Designing a minibinder against a bacterial archease domain-containing protein

The starting design is a 93-residue minibinder that lays its first helix across a bacterial archease domain-containing protein, with neighbouring loops adding contacts. All structures and binding effects described here are model predictions, and none is an experimental finding.

Target sequence: MKRYRVFDHTADLGIEVFGKTQADLFSRAALALFDLLVEGVDAQTTASTEARKLVIDGADSADLFVNFLREILYLFNGEGFLLTECRIAQIAERRLRADIRGRRYDARKDRVKTEIKAVTYHQAAVVQTARGWQGRVVFDV

Starting design: DRPRRRLRFLIEQQFSSLRIAFRKGGVSPRDGQPSPYFPKPIQDLFRKVARELVEIRREVPDPREFDEILDEAKEEMLEALDAYLEEERRRRR

Computed backbone of the complex, before any changes:
């Protein structure tokens, strides 16, 4: 079941993501990014994975969100790391710590669904509501 | 070299963000803010370049011509990063 909505169809790709907590929002956003990037990632999660720890800084919650997603995107684009699990261990307005797991991208078995060039600041937002947390971000595709 | 590769990726992110802002007609203060992970001289250069691009946009209405200028500015940033990293390597010798 998807926990995000796609918007903005004019050469860009935007998503809105929802979580009960800020940590839940960020972890769901990271997984949503990979759902956009690669076909069938979850079906291959029983393969050997590796764990990593991230520390991300930002000037505010929206900047933190963009910086976090940029690091996640870098792991795929720069290192071939396919994110399979993401747990936000600690999160505040200007810093988060995450425990992630992923596996190696294999061009013979994995298919890229969407080429995402960048995570942009356009319409980037992280908002606390009465029912939880909502995040919004636009990618350059 | 992982640190260099990551910093070059971040420059690409920053410039793609600027490109989208110019395309949508709204460069915000956040679009002109460099990544906190850049070395200080690279942060300062990005701020300067971003301000200059805003001024140049007003004089270059053709989007393809402006995209070329934006790409040249990105290459300037990448060259400055490489020079910074080479100087840091020399200091460690």
């Amino acid at each position: 079941m998807k926990r995000y909505r796609v918007f903005d169809h004019t050469a860009d790709l935007g998503i809105e993501v929802f979580g009960k907590t800020q940590a839940d929002l960020f972890s769901r956003a990271a997984l949503a990014l990979f759902d956009l990037l690669v076909e069938g990632v979850d079906a291959q999660t029983t393969a050997s994975t590796e764990a990593r720890k991230l520390v991300i800084d930002g000037a505010d919650s929206a900047d933190l969100f963009v910086n976090f997603l940029r690091e996640i995107l870098y792991l795929f684009n720069g290192e071939g790391f396919l994110l399979t699990e993401c747990r936000i261990a600690q999160i505040a307005e200007r810093r988060l710590r995450a425990d992630i797991r992923g596996r190696r991208y294999d061009a013979r078995k994995d298919r890229v669904k969407t080429e995402i060039k960048a995570v942009t600041y356009h319409q980037a937002a992280v908002v606390q509501t009465a029912r939880g947390w909502q995040g919004r971000v636009v990618f350059d595709v | 070299d992982r640190p260099r590769r990551r910093l070059r990726f971040l420059i690409e992110q920053q410039f793609s963000s600027l490109r989208i802002a110019f395309r949508k007609g709204g460069v915000s203060p956040r679009d002109g803010q460099p990544s906190p992970y850049f070395p200080k001289p690279i942060q300062d250069l990005f701020r300067k370049v971003a301000r200059e691009l805003v001024e140049i946009r007003r004089e270059v209405p053709d989007p393809r011509e402006f995209d070329e200028i934006l790409d040249e500015a990105k290459e300037e940033m990448l060259e400055a990063l490489d020079a910074y990293l080479e100087e840091e390597r020399r200091r460690r010798r």

Near the beginning of the binder's helix, Arg5, Arg6 and Phe9 meet a target helix carrying Arg70, Glu71, Leu73 and Tyr74. Further along, the binder's Gln13, Ser16, Ser17 and Ile20 lie over target strand residues 117 to 120 and Asp140, and its Lys24 reaches the target's Asp8 and Asp12. The binder's loops contribute Arg2, Arg30 and Tyr37. Each mutant is compared with the parent sequence, meaning the best design up to that point.

Changing Ile20 to Val compromises predicted affinity for the target. The smaller side chain still touches the target's Thr120, His122 and Asp140, while elsewhere the binder's Gln14 loses its hydrogen bond to target Arg70. Valine may fill the site less snugly, but the contacts offer no clear explanation.

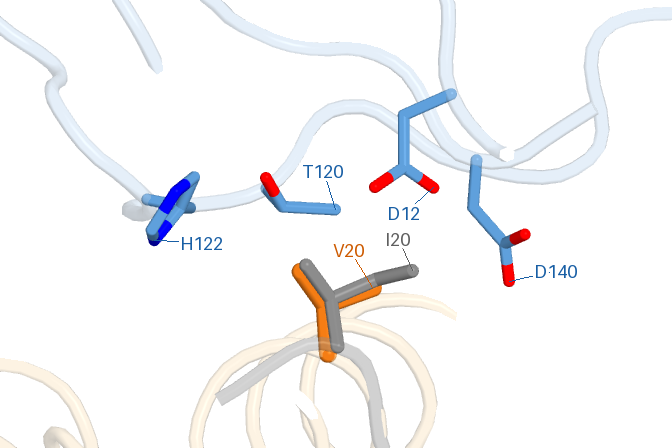
Ile20 to Val beside target Asp12, Thr120, His122 and Asp140, with the old side chain gray, the new one orange and target residues blue. Throughout, dashed lines are the polar contacts of just the one model drawn; a bond that most other predictions lack is treated as absent in the text.

For the mutant combining Gln13 to Glu with Ser16 to Gln, predicted affinity declines sharply. Gln13 hydrogen-bonds to the target backbone at Lys117 and Val119. Glutamate gains a salt bridge to target Arg70 but loses the Lys117 bond, plausibly because it lacks the amide's hydrogen donor. Gln16 keeps serine's hydrogen bond to target Asp140 without the close packing, and the binder's Gln14 lets go of Arg70. Either change could be responsible.

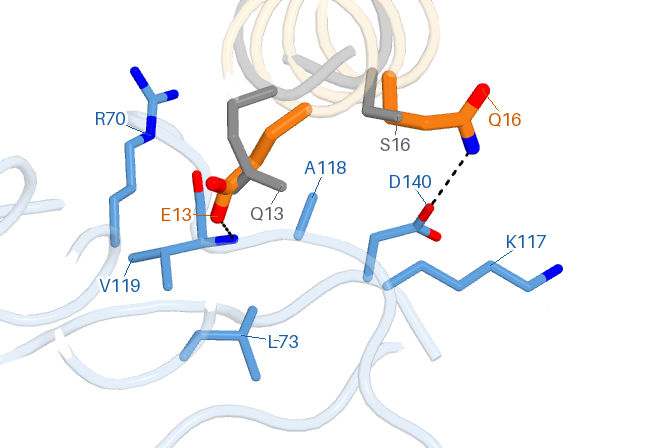
Gln13 to Glu and Ser16 to Gln, with target Arg70, Lys117, Val119 and Asp140.

Engineered together into the parent sequence, Arg6 to Phe and Gln14 to Glu tighten predicted binding. Phe6 gives up a salt bridge to target Glu71 and rests against that residue and Tyr74, while the binder's Arg2 takes over the bridge. Glu14 turns a hydrogen bond with target Arg70 into a salt bridge, a natural pairing of opposite charges. The binder's Arg30 also switches from target Asp60 to Asp63. The two changes share the credit, and both are carried forward.

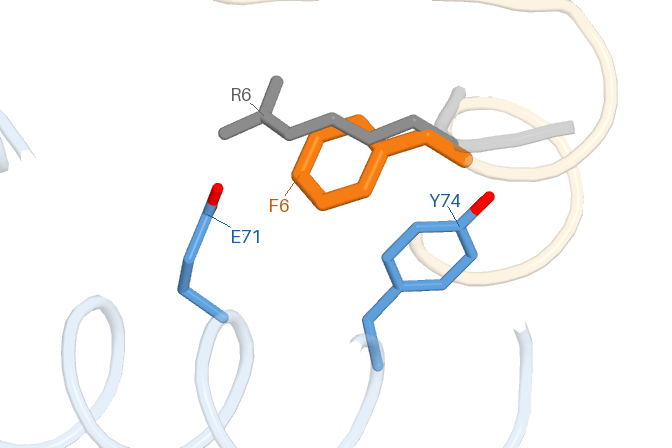
Arg6 to Phe, with target Glu71 and Tyr74.

The mutant with Gln13 to Asn and Ile20 to Val should bind about as well as the parent sequence. The shorter amide keeps the bond to the backbone of target Val119 but no longer reaches Lys117. Val20 retains only target His122, losing Asp12, Thr120 and Asp140. The contacts do not explain why these losses are tolerated when valine alone was costly earlier. Neither change is kept.

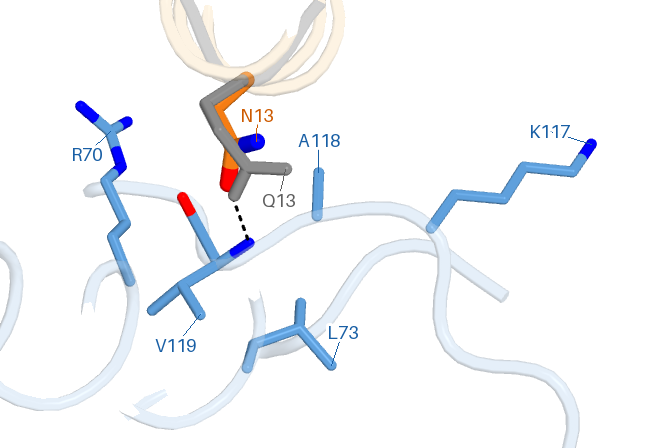
Gln13 to Asn, with target Arg70, Lys117, Ala118 and Val119.

Per the model, binding moves downward after Arg2 to Tyr. This loop arginine forms a salt bridge with target Glu71, whereas tyrosine finds no lasting contact. The long, positive side chain seems useful here, and Arg2 stays.

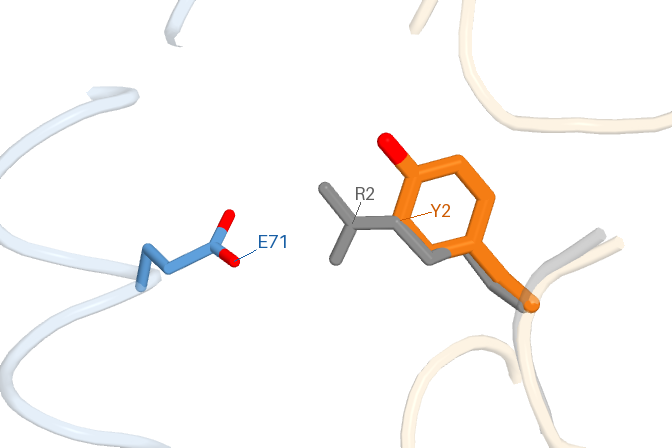
Arg2 to Tyr, with target Glu71.

Changing Ser17 to Asp severely compromises predicted affinity. Like serine, aspartate touches target Thr120 and hydrogen-bonds to the backbone of Tyr121, and it adds contact with Tyr121, as do the binder's Pro29 and Arg30. The binder's Asp31 loses its contact there. The likely cost is placing a carboxylate in the interface, away from water and without a salt bridge to compensate.

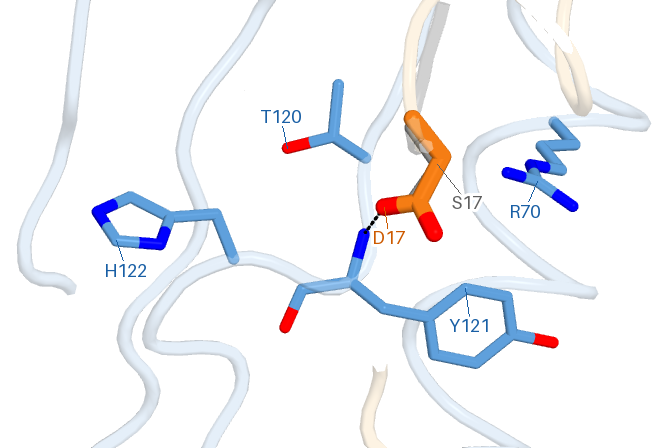
Ser17 to Asp, with target Arg70, Thr120, Tyr121 and His122.

For the Pro36 to Ile mutant, predicted affinity improves. The loop proline has no stable contact with the target, while isoleucine lies against its Asp57 and Gly58. Next door, the binder's Tyr37 gains a hydrogen bond to the Asp57 backbone and contact with target Asn67. The branched nonpolar side chain probably helps seat this loop, and Ile36 joins the parent sequence.

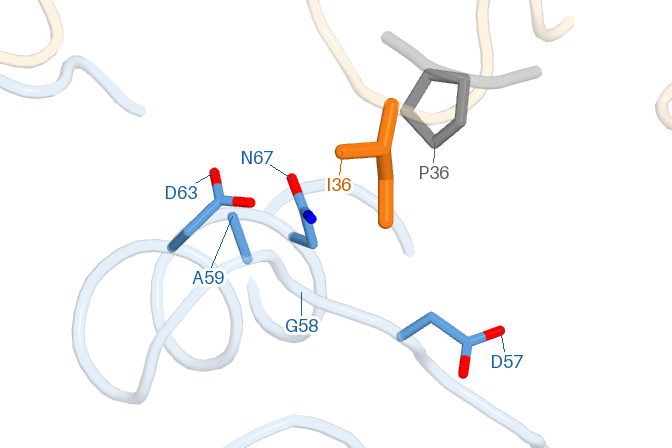
Pro36 to Ile, with target Asp57, Gly58 and Asn67.

Introduced together, Glu14 to Asp and Ser17 to Thr tighten predicted binding. Asp14 holds the salt bridge to target Arg70 on a shorter side chain. Thr17 preserves serine's contacts and also leans on target Tyr121, adding a methyl group without adding charge. The binder's Gln13 gains a backbone hydrogen bond to Arg70, and its Asp31 bonds to target His122, though its Arg30 loses target Asp63. The effects cannot be separated, and both changes are kept.

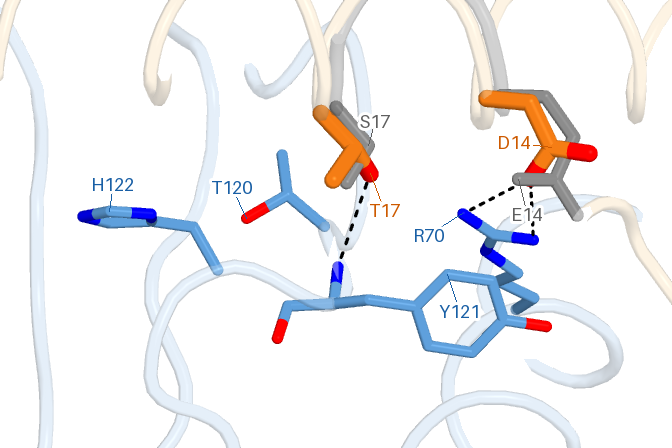
Ser17 to Thr and Glu14 to Asp, with target Arg70, Thr120, Tyr121 and His122.

The mutant with Arg2 to Asp and Lys24 to Met should bind far less well than the parent sequence, and the model cannot place it reliably on the target. The changes remove the side chains that bridge to target Glu71 and Asp8, respectively. Asp2 may also be repelled by Glu71, but without a dependable structure this remains conjecture.

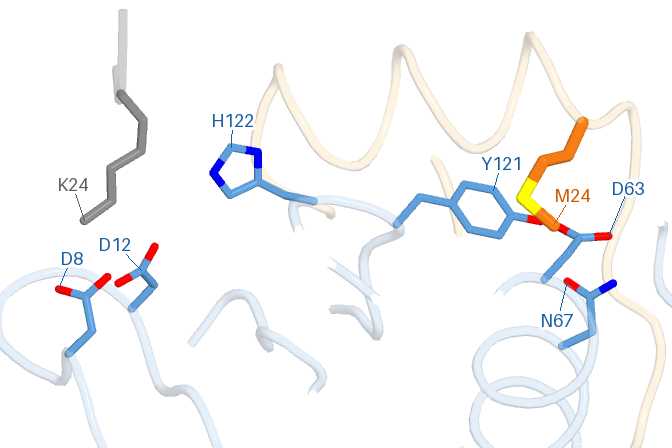
Lys24 to Met laid onto the parent's pose, with target Asp8, Asp12 and His122.

Per the model, binding hardly moves after Phe6 to His and Ile20 to Leu. His6 keeps the contact with target Tyr74 but loses Glu71. Leu20 stays against target Asp12 and Val138, exchanging His122 and Asp140 for Thr120, and the binder's Thr17 gains a hydrogen bond to target Arg70. Similar side chains appear acceptable at both sites, although their effects could cancel. The parent sequence stands.

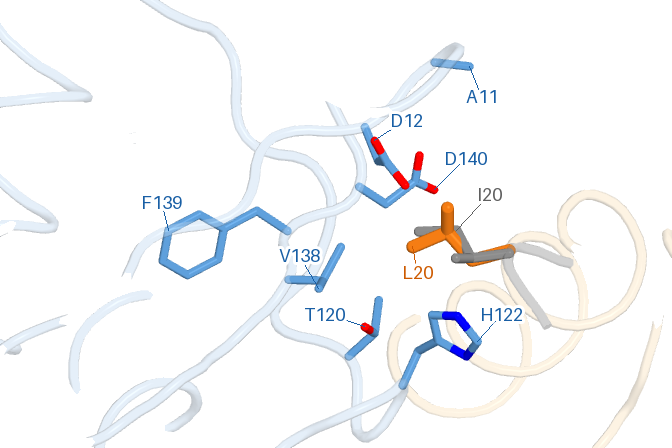
Ile20 to Leu, with target Asp12, Thr120, His122, Val138 and Asp140.

Changing Phe6 back to Arg largely spares predicted affinity. Arg6 still touches target Tyr74 and recovers its salt bridge to Glu71, while the binder's Arg2 loses that bridge. The two arginines appear to share one partner, so little is gained. This hints that the acid at position 14 drove the earlier paired improvement, though the background now differs. Phe6 remains.

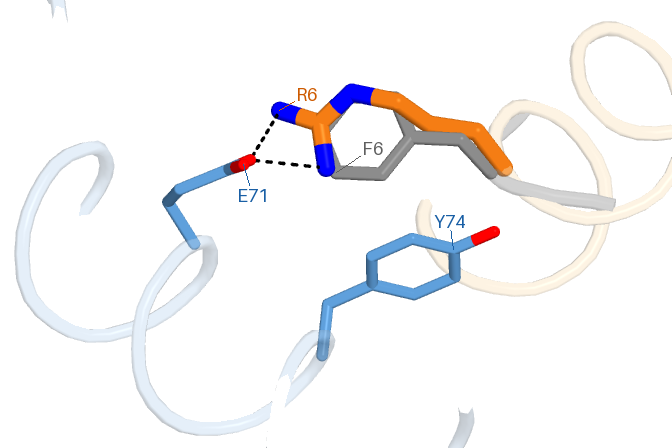
Phe6 to Arg, with target Glu71 and Tyr74.

For the mutant combining Gln13 to Asp with Ser16 to Arg, predicted affinity falls steeply. Asp13 forms a salt bridge with target Arg70 but loses the hydrogen bonds to the Lys117 and Val119 backbone. Arg16 bridges to target Asp140, yet brings its positive charge close to Lys117. The binder's Phe9 also slips off Arg70. The new ion pairs seem a poor trade for the neutral contacts, though neither change is tested alone.

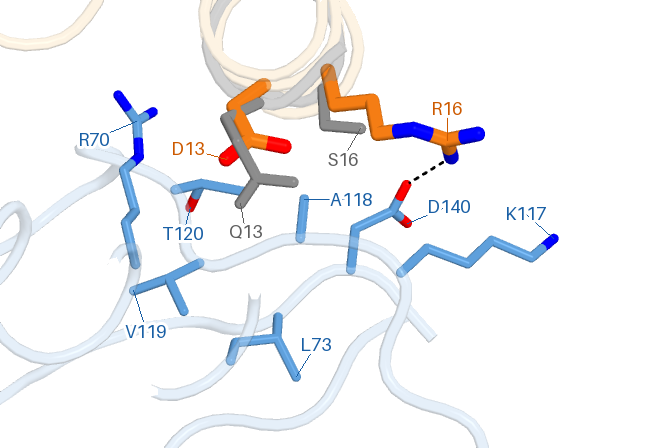
Gln13 to Asp and Ser16 to Arg, with target Arg70, Lys117, Val119 and Asp140.

Built into the parent sequence, Arg5 to His and Lys24 to Glu roughly preserve predicted binding. Arg5 only grazes target Tyr74, whereas histidine sits against it and forms a hydrogen bond. Glu24 loses the salt bridge to target Asp8, but bonds to the target's His9 and Thr10 and stays beside His122. The new contacts may offset the lost one, suggesting that position 24 need not be positive. Neither change is adopted.

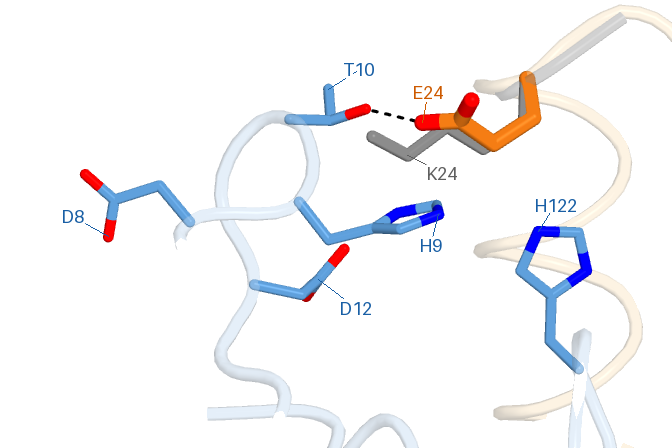
Lys24 to Glu, with target Asp8, His9, Thr10 and His122.

The Tyr37 to Asp mutant should bind much as the parent sequence does. Tyrosine hydrogen-bonds to the backbone of target Asp57 and touches Asn67, while aspartate makes no persistent contact. Those interactions apparently add little net strength, but with no gain from the change, Tyr37 stays.

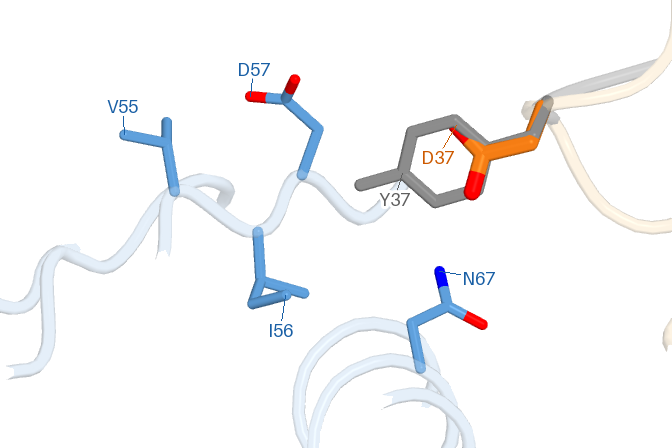
Tyr37 to Asp, with target Asp57 and Asn67.

Per the model, binding drops a long way after Arg2 to Ser and Phe9 to Met. Ser2 loses the salt bridge to target Glu71 and merely brushes Tyr74. Phe9 spans the target's Arg70, Leu73 and Tyr74, but methionine reaches only Tyr74. The binder's Phe6 also loses target Glu71, and its Gln13 loses the bond to target Lys117. A broad ring probably suits this patch better than a flexible chain, although losing Arg2 was already costly by itself.

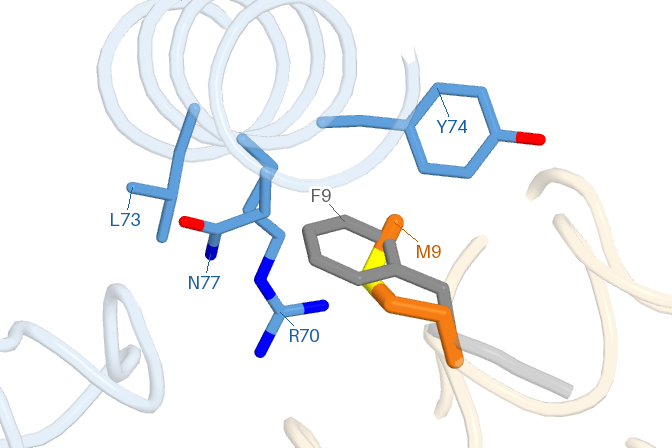
Phe9 to Met, with target Arg70, Leu73 and Tyr74.

Changing Arg30 to Glu together with Tyr37 to Ile severely compromises predicted affinity, and the model finds no trustworthy bound arrangement. In the parent sequence, Arg30 bridges to target Asp60 and lies against Tyr121. Since position 37 gave up its contacts harmlessly with aspartate, the charge reversal near Asp60 is the likelier cause, but a penalty from isoleucine cannot be excluded.

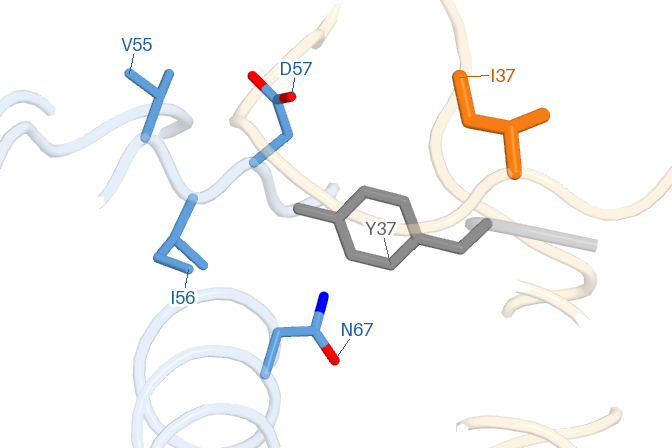
Tyr37 to Ile laid onto the parent's pose, with target Asp57 and Asn67.

For the mutant with Gln13 to Tyr and Ile20 to Tyr, predicted affinity declines drastically, and its position on the target is uncertain. Tyrosine cannot reproduce the amide's paired bonds to the backbone of target Lys117 and Val119. At position 20, the ring may crowd the space among target Asp12, His122, Val138 and Asp140. Either could unseat the helix.

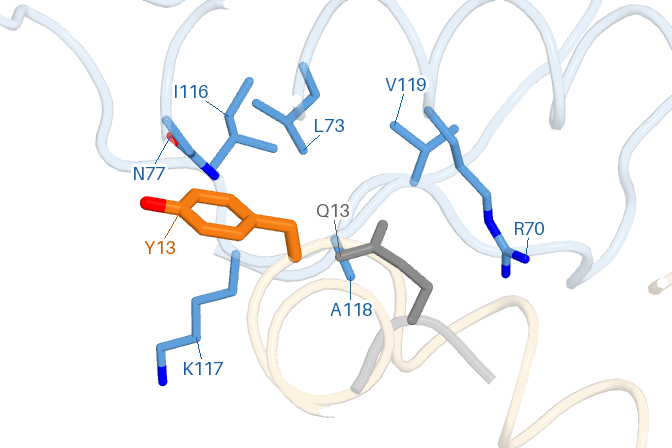
Gln13 to Tyr laid onto the parent's pose, with target Arg70, Lys117, Ala118 and Val119.

The best design carries Arg6 to Phe, Gln14 to Asp, Ser17 to Thr and Pro36 to Ile. It is predicted to bind far better than the starting design, and its interface is modelled with confidence.

Final design: DRPRRFLRFLIEQDFSTLRIAFRKGGVSPRDGQPSIYFPKPIQDLFRKVARELVEIRREVPDPREFDEILDEAKEEMLEALDAYLEEERRRRR

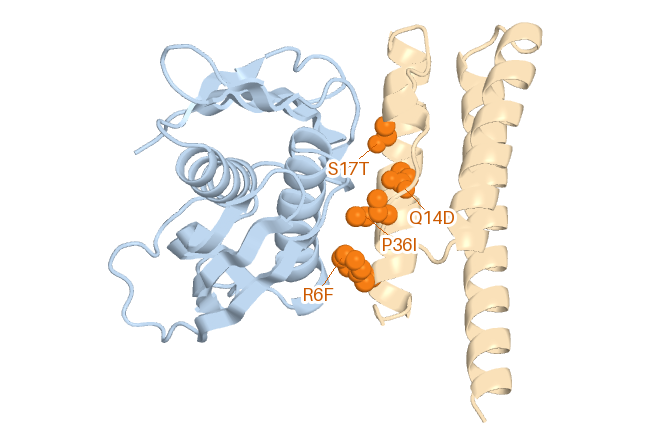
The final complex, with the target pale blue, the binder pale orange and side chains that differ from the start as orange spheres.

For this target, the predictions favor a helix with neutral side chains along the target's strands. That means an amide at binder position 13 facing the Lys117 and Val119 backbone, serine at 16 against Asp140, a small hydroxyl side chain such as threonine at 17 beside Thr120 and Tyr121, and isoleucine or leucine at 20. Against the target's helix they favor phenylalanine at binder position 9, an acid at 14 for Arg70 and arginine at 2 for Glu71. In the binder's long loop, they favor isoleucine at 36 over target Asp57 and Gly58, and arginine at 30 near target Asp60. Binder positions 5, 6, 24 and 37 appear more forgiving.

The predictions argue against an acid at binder position 17 and against replacing Arg2. On the weaker evidence of paired changes, they also disfavor acids at 13 or 30, long side chains at 16, methionine at 9 and tyrosine at 13 or 20. Above all, they discourage buying a new salt bridge at the expense of hydrogen bonds to the target's backbone.